# Mutating a nanobody against a Rhodobacterales Hpt protein

Target Hpt protein: MIDWSRVEELRDEIGAEDFDEVDELFLSEVEDRIDLALTKAESESFEEDLHFLKGSALNLGFDQFAQLCGAGEQQAANGLLFERMDEIFSAYKNSKKMFLEHLSPDAGA

Starting nanobody: QLQLVESGGGLVQAGGSMRLSCAASRNIISSTVGWHRQAPGKQRELVAKILLRSTDYADSVKGRFTISRDNTKNTVYLQMNSLKVEDTAVYYCAAYSYLTGEEYWGQGTQVTVSS

Co-folded model of the target and the binder:
């Protein structure tokens, strides 16, 4: 679901001191794009939105989310997008939960 | 789509001070913004960078230069103090997004430090 090696590479590039705050901003930007996509009529294309989300997901290491966005991007190019949008957004929510739990393992304490 | 415009360069006497500005055409709060410089006949080098509140500086400018940001103006500043002749260069503003991998550069502003 998550490429933890990629997450560690990103953490090293950004710096451990800033990583948590940068992650919040990155997740907020991803969620803003998801919200914009959800406001679109079903007749509108999601191809550009899914392209953005795929690239962002790869950079964050959200591999399952990235794979689903890529598949959705292909379907949008062929006019077959809508039936998988709930699956795509559920994959994001699950990936975000796993990601945040990894960053804060003492949340249960 | 993102545009960066540098300003504030010019001629200054050694030991003097100067402040450069980098105005962005839209919000850059989640981007790393850096100042780079290129002296005649040399390779471009990073001078300072800022992401959120974290800053980093080249050894040659530590203690003399300060990078800062004003989020209400989408502007990043480079305060240059105790200027030396070797600080003479074209200074470029750059923004990097780790989220998208995109990199943007300004046109550069000339800083000339006279003895």
């Amino acid at each position: 679901m998550i490429d933890w090696s990629r997450v560690e590479e990103l953490r090293d590039e950004i710096g451990a001191e800033d990583f948590d705050e940068v992650d919040e901003l990155f997740l907020s930007e991803v969620e803003d794009r998801i919200d914009l996509a959800l406001t679109k009529a079903e007749s509108e294309s999601f191809e550009e939105d899914l392209h953005f989300l795929k690239g962002s997901a790869l950079n964050l290491g959200f591999d399952q989310f990235a794979q689903l966005c890529g598949a959705g991007e292909q379907q949008a190019a062929n006019g077959l997008l809508f039936e998988r949008m709930d699956e795509i957004f559920s994959a994001y929510k699950n990936s975000k939960k796993m990601f945040l739990e990894h960053l804060s393992p003492d949340a249960g304490a | 789509q993102l545009q960066l415009v540098e300003s504030g360069g010019g001629l200054v006497q050694a030991g003097g001070s100067m402040r450069l500005s980098c105005a962005a055409s839209r919000n850059i709060i989640s981007s790393t913004v850096g100042w780079h410089r290129q002296a005649p006949g040399k390779q471009r080098e990073l001078v300072a960078k800022i992401l959120l509140r974290s800053t980093d500086y080249a050894d040659s400018v530590k203690g003399r230069f300060t990078i800062s940001r004003d989020n209400t103006k989408n502007t990043v500043y480079l305060q240059m103090n105790s200027l030396k002749v070797e600080d003479t260069a074209v200074y470029y503003c750059a923004a990097y997004s780790y989220l998208t991998g995109e990199e943007y550069w300004g046109q550069g502003t000339q800083v000339t430090v006279s003895s």

The target site lay on helices, where hydrophobic residues such as Leu10, Ile14, Val22, Leu25 and Phe26 sat beside acidic Glu17, Asp18, Glu21 and Glu29.

All structures were computed, and every outcome is a prediction from a modeled interface, not a measurement. Numbering runs sequentially along each chain, without an antibody scheme. Each step mutated the parent, meaning the best design so far.

## Step 1: I29A, S54G, S97D, G101S

The mutations replaced Ile29 in the binder's CDR1 loop, Ser54 in CDR2, and Ser97 and Gly101 in CDR3. The starting design could not be placed reliably, so their contacts were unknown.

The set was predicted to be advantageous and became the parent. The Gly54 backbone hydrogen-bonded to target Asp18, and Ser101 to target Asn59, while Ala29 grazed target Leu25. These bonds may have outweighed repulsion between Asp97 and target Glu29.

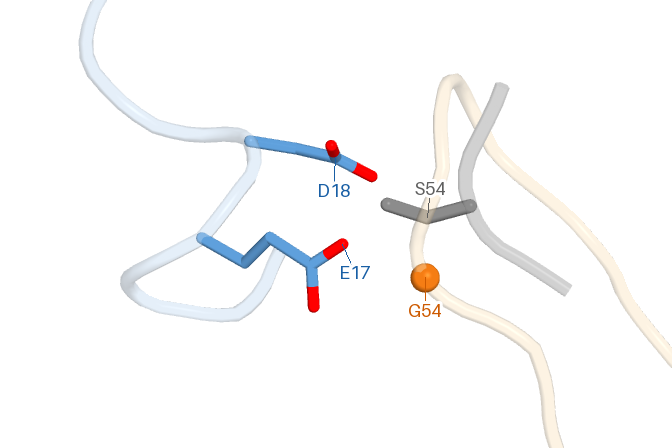
S54G beside target Glu17 and Asp18, with the old side chain gray, the new orange and target residues blue. Throughout, dashed lines are the polar contacts of just the one model drawn; a bond that most other predictions lack is treated as absent in the text.

## Step 2: L51P, G54A, Y98N, S101G

Leu51 had rested against target Ile14 and Val22, and Tyr98 against target Leu10, Glu13, Ile14 and Phe26. Gly54 and Ser101 had supplied the two hydrogen bonds.

Replacing them was predicted to be severely damaging. No dependable pose remained, perhaps because asparagine could not replace the aromatic ring and proline strained CDR2.

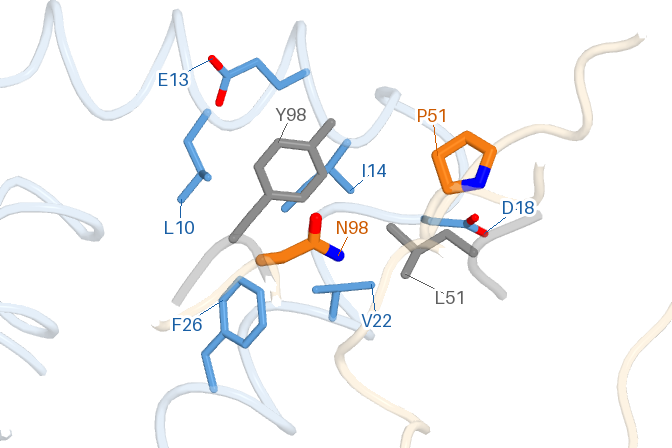
Y98N and L51P overlaid on the parent's pose, near target Ile14, Val22 and Phe26.

## Step 3: S30D, R53S

Ser30 had touched target Leu25 and Phe26. Arg53 had formed salt bridges with target Asp18 and Glu21.

This pair was also predicted to be very damaging, leaving the binder's placement uncertain. Adding a negative charge while removing a positive one probably suited the acidic site poorly.

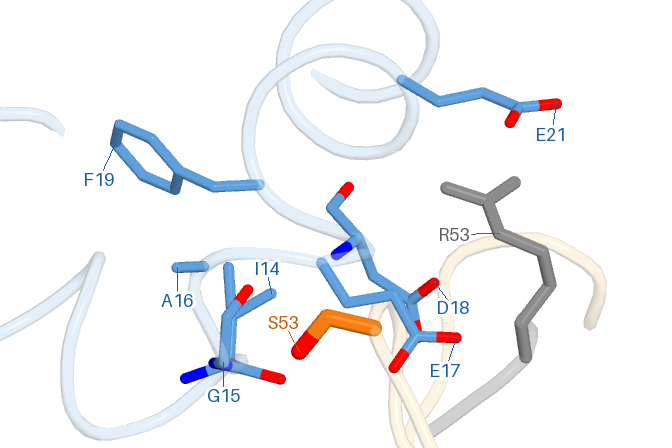
R53S overlaid on the parent's pose, near target Glu17, Asp18 and Glu21.

## Step 4: S30I, L51D, R53Q, Y98F

Ser30 and Arg53 changed again, along with Leu51 and Tyr98, which had both contacted target Ile14.

The predicted effect was strongly damaging, and no reliable complex emerged. Aspartate in leucine's hydrophobic setting was a plausible cause, though it was not isolated.

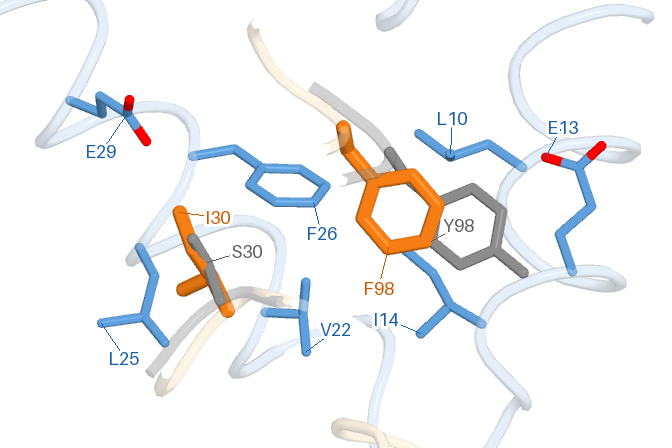
Y98F and S30I overlaid on the parent's pose, near target Ile14, Leu25 and Phe26.

## Step 5: A29I, S31M, L51V, R53K

Ala29 had only brushed target Leu25, and Ser31 had no lasting partner. Leu51 and Arg53 had provided hydrophobic packing and salt bridges, respectively.

Predicted to be advantageous, this variant became the parent. Ile29 packed against target Leu25 and Val51 against target Asp18, while Met31 made no steady contact. Lys53 lay against target Glu17 and kept the backbone bond to Asp18, without salt bridges. Fuller CDR1 packing may have helped, and those bridges appeared dispensable.

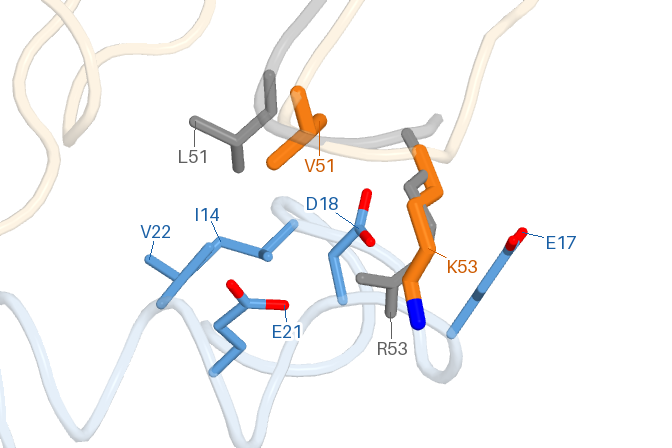
R53K and L51V near target Ile14, Glu17, Asp18 and Glu21.

## Step 6: G54N, T100I

Gly54 had bonded to target Asp18 through its backbone, and Thr100 in CDR3 had leaned on target Phe52.

The pair was predicted to be damaging. Yet both contacts survived, and Asn54 added a hydrogen bond to target Asp18 and packing against Glu17. The contacts did not explain the result; the loop may favor glycine's flexibility.

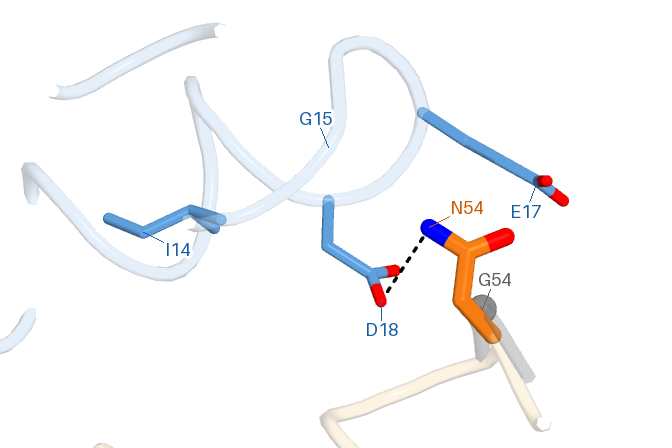
G54N beside target Glu17 and Asp18.

## Step 7: K53Y, D97E

Lys53 had engaged target Glu17 and Asp18, while Asp97 sat near the like charge of target Glu29.

These mutations were predicted to be highly damaging, with no trustworthy pose. Tyrosine removed a complementary charge, and the longer glutamate may have worsened repulsion.

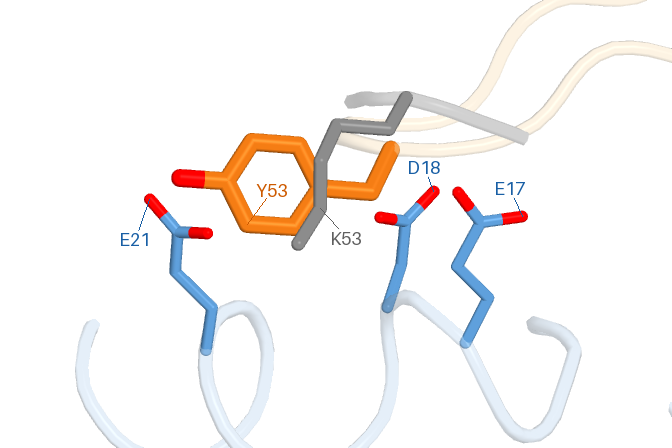
K53Y overlaid on the parent's pose, near target Glu17, Asp18 and Glu21.

## Step 8: I29T, D97S

Ile29 had contacted target Leu25, and Asp97 still faced target Glu29.

The combination was predicted to be advantageous and was carried forward. Thr29 retained the packing, Ser97 made no steady contact, and binder Ser30 gained a hydrogen bond to target Glu29. Removing the repelling charge probably let that glutamate accept a new partner.

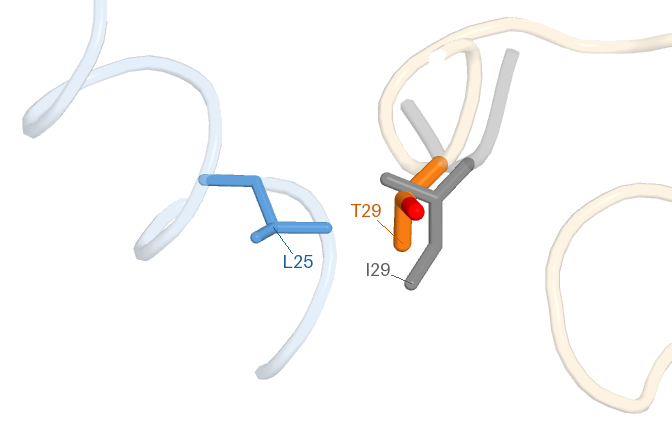
I29T beside target Leu25.

## Step 9: L52N, K53E, L99Q, S101A

Leu52 had covered target Asp18, Glu21, Val22 and Leu25, while Leu99 nestled among target Phe26, Glu29, Val30, Ser56 and Leu60. Lys53 had adjoined target Glu17, and Ser101 had bonded to target Asn59.

The set was predicted to be severely damaging, and the binder could not be positioned confidently. Polar replacements for both leucines likely cost hydrophobic packing, while Glu53 brought acid toward acid.

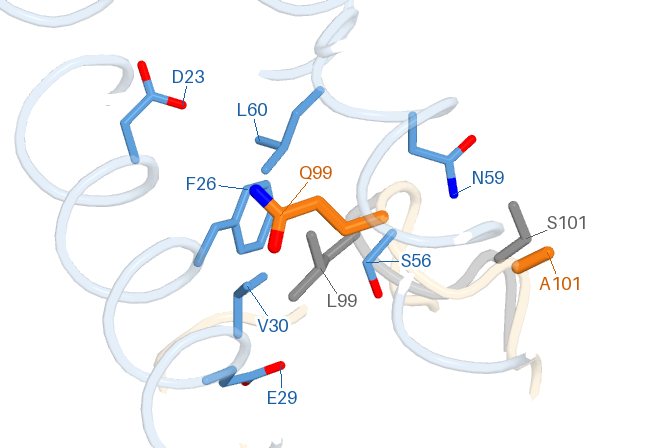
L99Q and S101A overlaid on the parent's pose, near target Phe26, Asn59 and Leu60.

## Step 10: T29L, Y98V

Thr29 had touched target Leu25, and Tyr98 had spanned target Leu10, Glu13, Ile14 and Phe26.

A strongly damaging effect was predicted. Leu29 kept its contact, but Ser30 left target Leu25. Val98 gained a backbone bond to target Asn59 yet lost Ile14, suggesting that valine was too short for this patch.

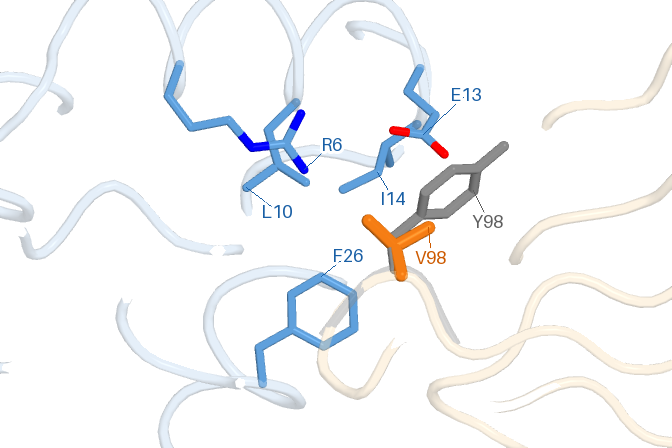
Y98V near target Leu10, Glu13, Ile14 and Phe26.

## Step 11: V51L, K53R, G54S, S101G

Four positions reverted to their starting residues. Val51, Lys53 and Gly54 had gathered around target Asp18, and Ser101 had held target Asn59.

The reversion was predicted to be very damaging. Leu51 regained its hydrophobic contacts, Arg53 restored the salt bridges, and Ser54 bonded to target Asp18. However, Gly101 merely skimmed target Asn59, and Leu52 lost its backbone bond to target Asp18 and its packing against Leu25. A snug backbone fit apparently mattered more than salt bridges.

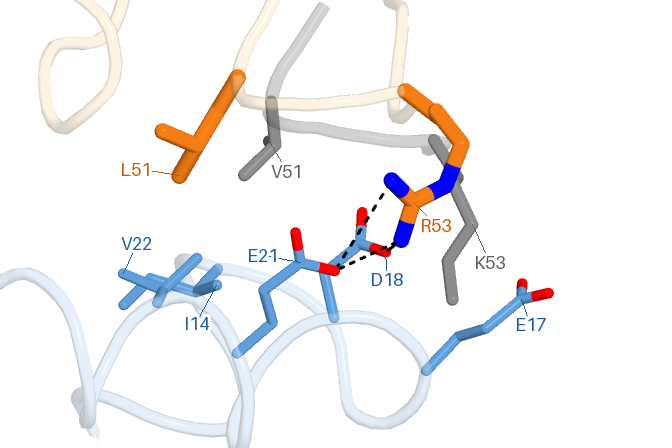
V51L and K53R near target Ile14, Asp18, Glu21 and Val22.

## Step 12: T29I, S30Y, L99Y, S101R

Thr29 and Leu99 had rested on target Leu25 and Phe26, respectively. Ser30 and Ser101 had hydrogen-bonded to target Glu29 and Asn59.

Enlarging all four was predicted to be highly damaging. Ile29 and Tyr30 kept their packing, but both serine bonds vanished. Tyr99 reached toward target Asp23 and Leu10, seemingly displacing Tyr98 from target Leu10 and Phe26. Arg101 approached target Arg6, likely adding repulsion.

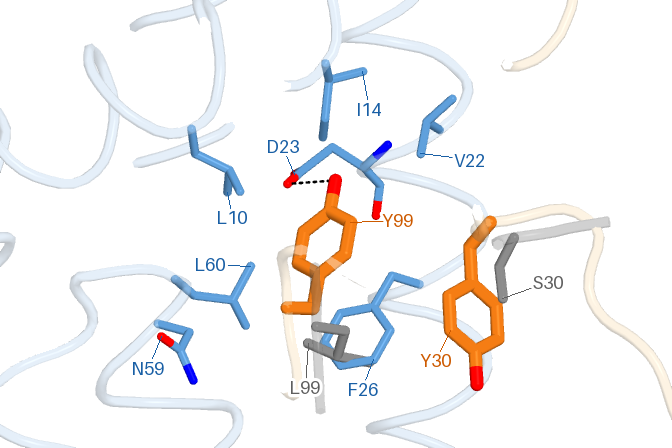
L99Y and S30Y near target Leu10, Asp23 and Phe26.

## Step 13: S30L, L52V

Ser30 had bonded to target Glu29, and Leu52 had stretched from target Asp18 to Leu25.

The predicted outcome was severely damaging. Leu30 packed without the hydrogen bond, and Val52 reached only target Asp18. Either loss could have been responsible.

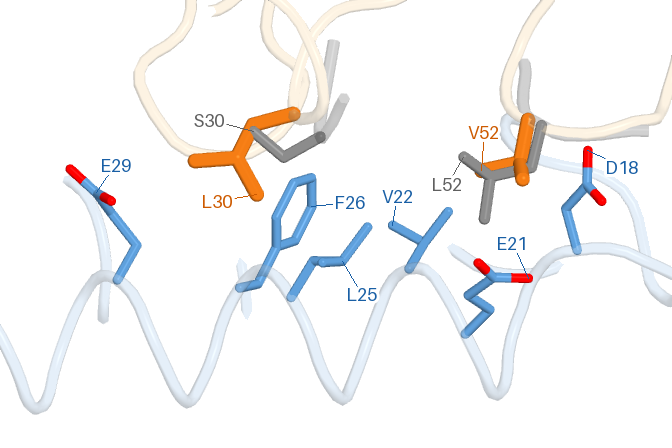
L52V and S30L near target Asp18, Val22, Leu25 and Glu29.

## Step 14: L99V, T100Y

Leu99 had sat among target Phe26, Val30 and Leu60, with Thr100 against target Phe52.

Predicted to be very damaging, the pair yielded no convincing pose. Valine may have underfilled the space, or tyrosine crowded the adjoining surface.

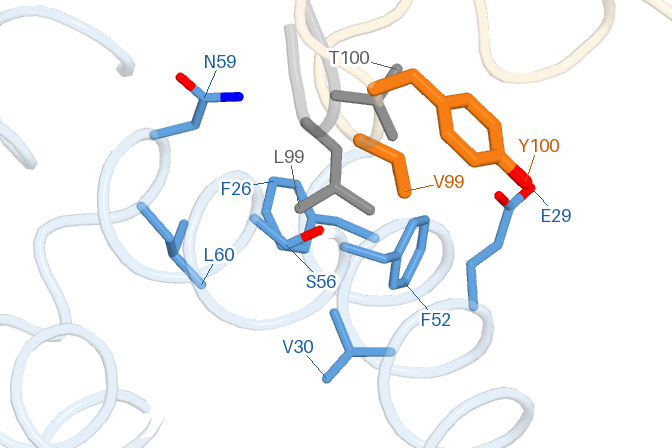
L99V and T100Y near target Phe26, Phe52 and Leu60.

## Step 15: L52W, L99N

Both leucines had packed broadly, Leu52 around target Val22 and Leu99 around target Phe26.

Their replacement was predicted to be strongly damaging. The complex was uncertain, possibly because tryptophan was too bulky and asparagine too polar.

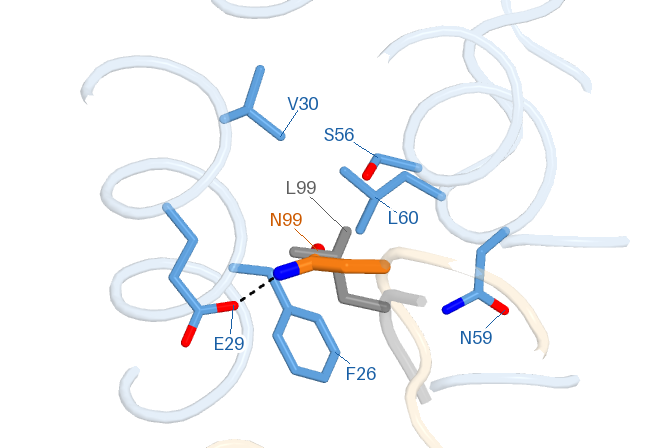
L99N near target Phe26, Val30 and Leu60.

## Step 16: T29Y, S30W

Thr29 and Ser30 had shared target Leu25, with Ser30 also bonding to target Glu29.

The aromatic pair was predicted to be highly damaging and left no reliable placement. Two large rings probably needed more room than CDR1 had.

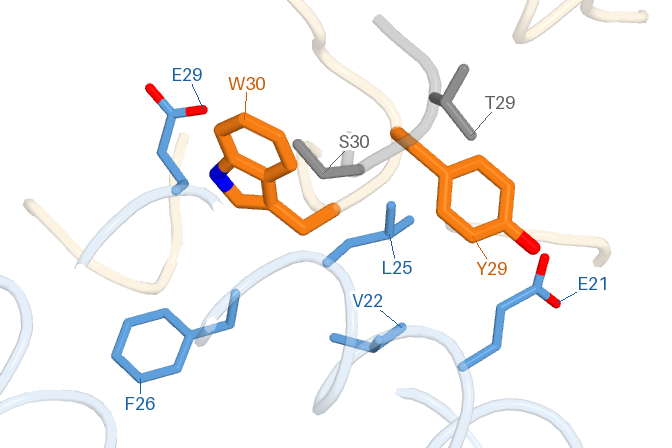
S30W and T29Y near target Leu25, Phe26 and Glu29.

## Step 17: T29Y, V51A, K53S, L99I

Thr29 had met target Leu25, Val51 and Lys53 had flanked target Asp18, and Leu99 had contacted target Phe26 and its neighbors.

The set was predicted to be severely damaging, without a dependable pose. Isoleucine's different branching may have fitted poorly, but any of the four could have contributed.

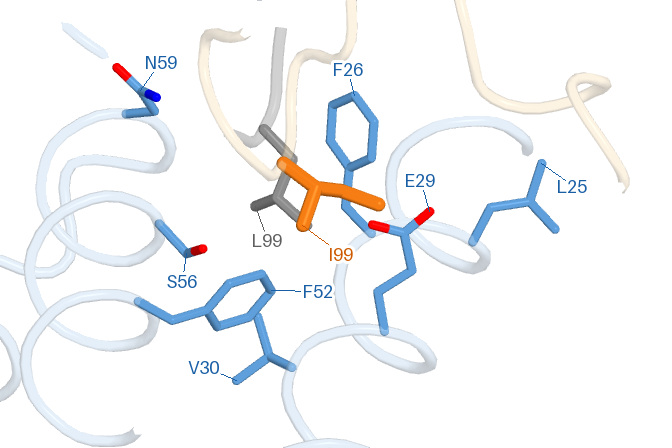
L99I overlaid on the parent's pose, near target Phe26, Val30 and Ser56.

## The final design

The parent from step 8 was best overall, with predicted binding far better than the start's. It carried I29T, S31M, L51V, R53K, S54G and G101S.

Final nanobody: QLQLVESGGGLVQAGGSMRLSCAASRNITSMTVGWHRQAPGKQRELVAKIVLKGTDYADSVKGRFTISRDNTKNTVYLQMNSLKVEDTAVYYCAAYSYLTSEEYWGQGTQVTVSS

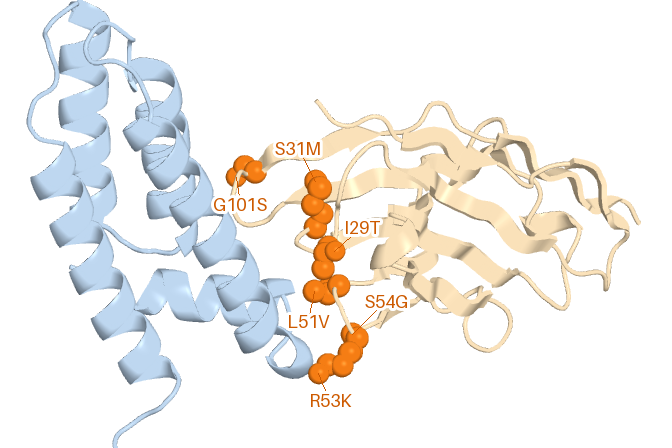
The final complex, with the target pale blue, the binder pale orange and side chains differing from the start as orange spheres.

## What this target wants

Because mutations came in groups, individual preferences are inferences. The predictions favored a hydrophobic core of binder Leu52, Tyr98 and Leu99, with Thr100 against target Phe52. Small serines at binder positions 30 and 101 supplied hydrogen bonds to target Glu29 and Asn59, and a modest side chain at 29 covered target Leu25. In CDR2, Val51, Lys53 and Gly54 suited a backbone grip on target Asp18.

The predictions disfavored acidic residues facing the target's acids, bulk at binder position 30, and shorter, more polar or bulkier replacements in the core.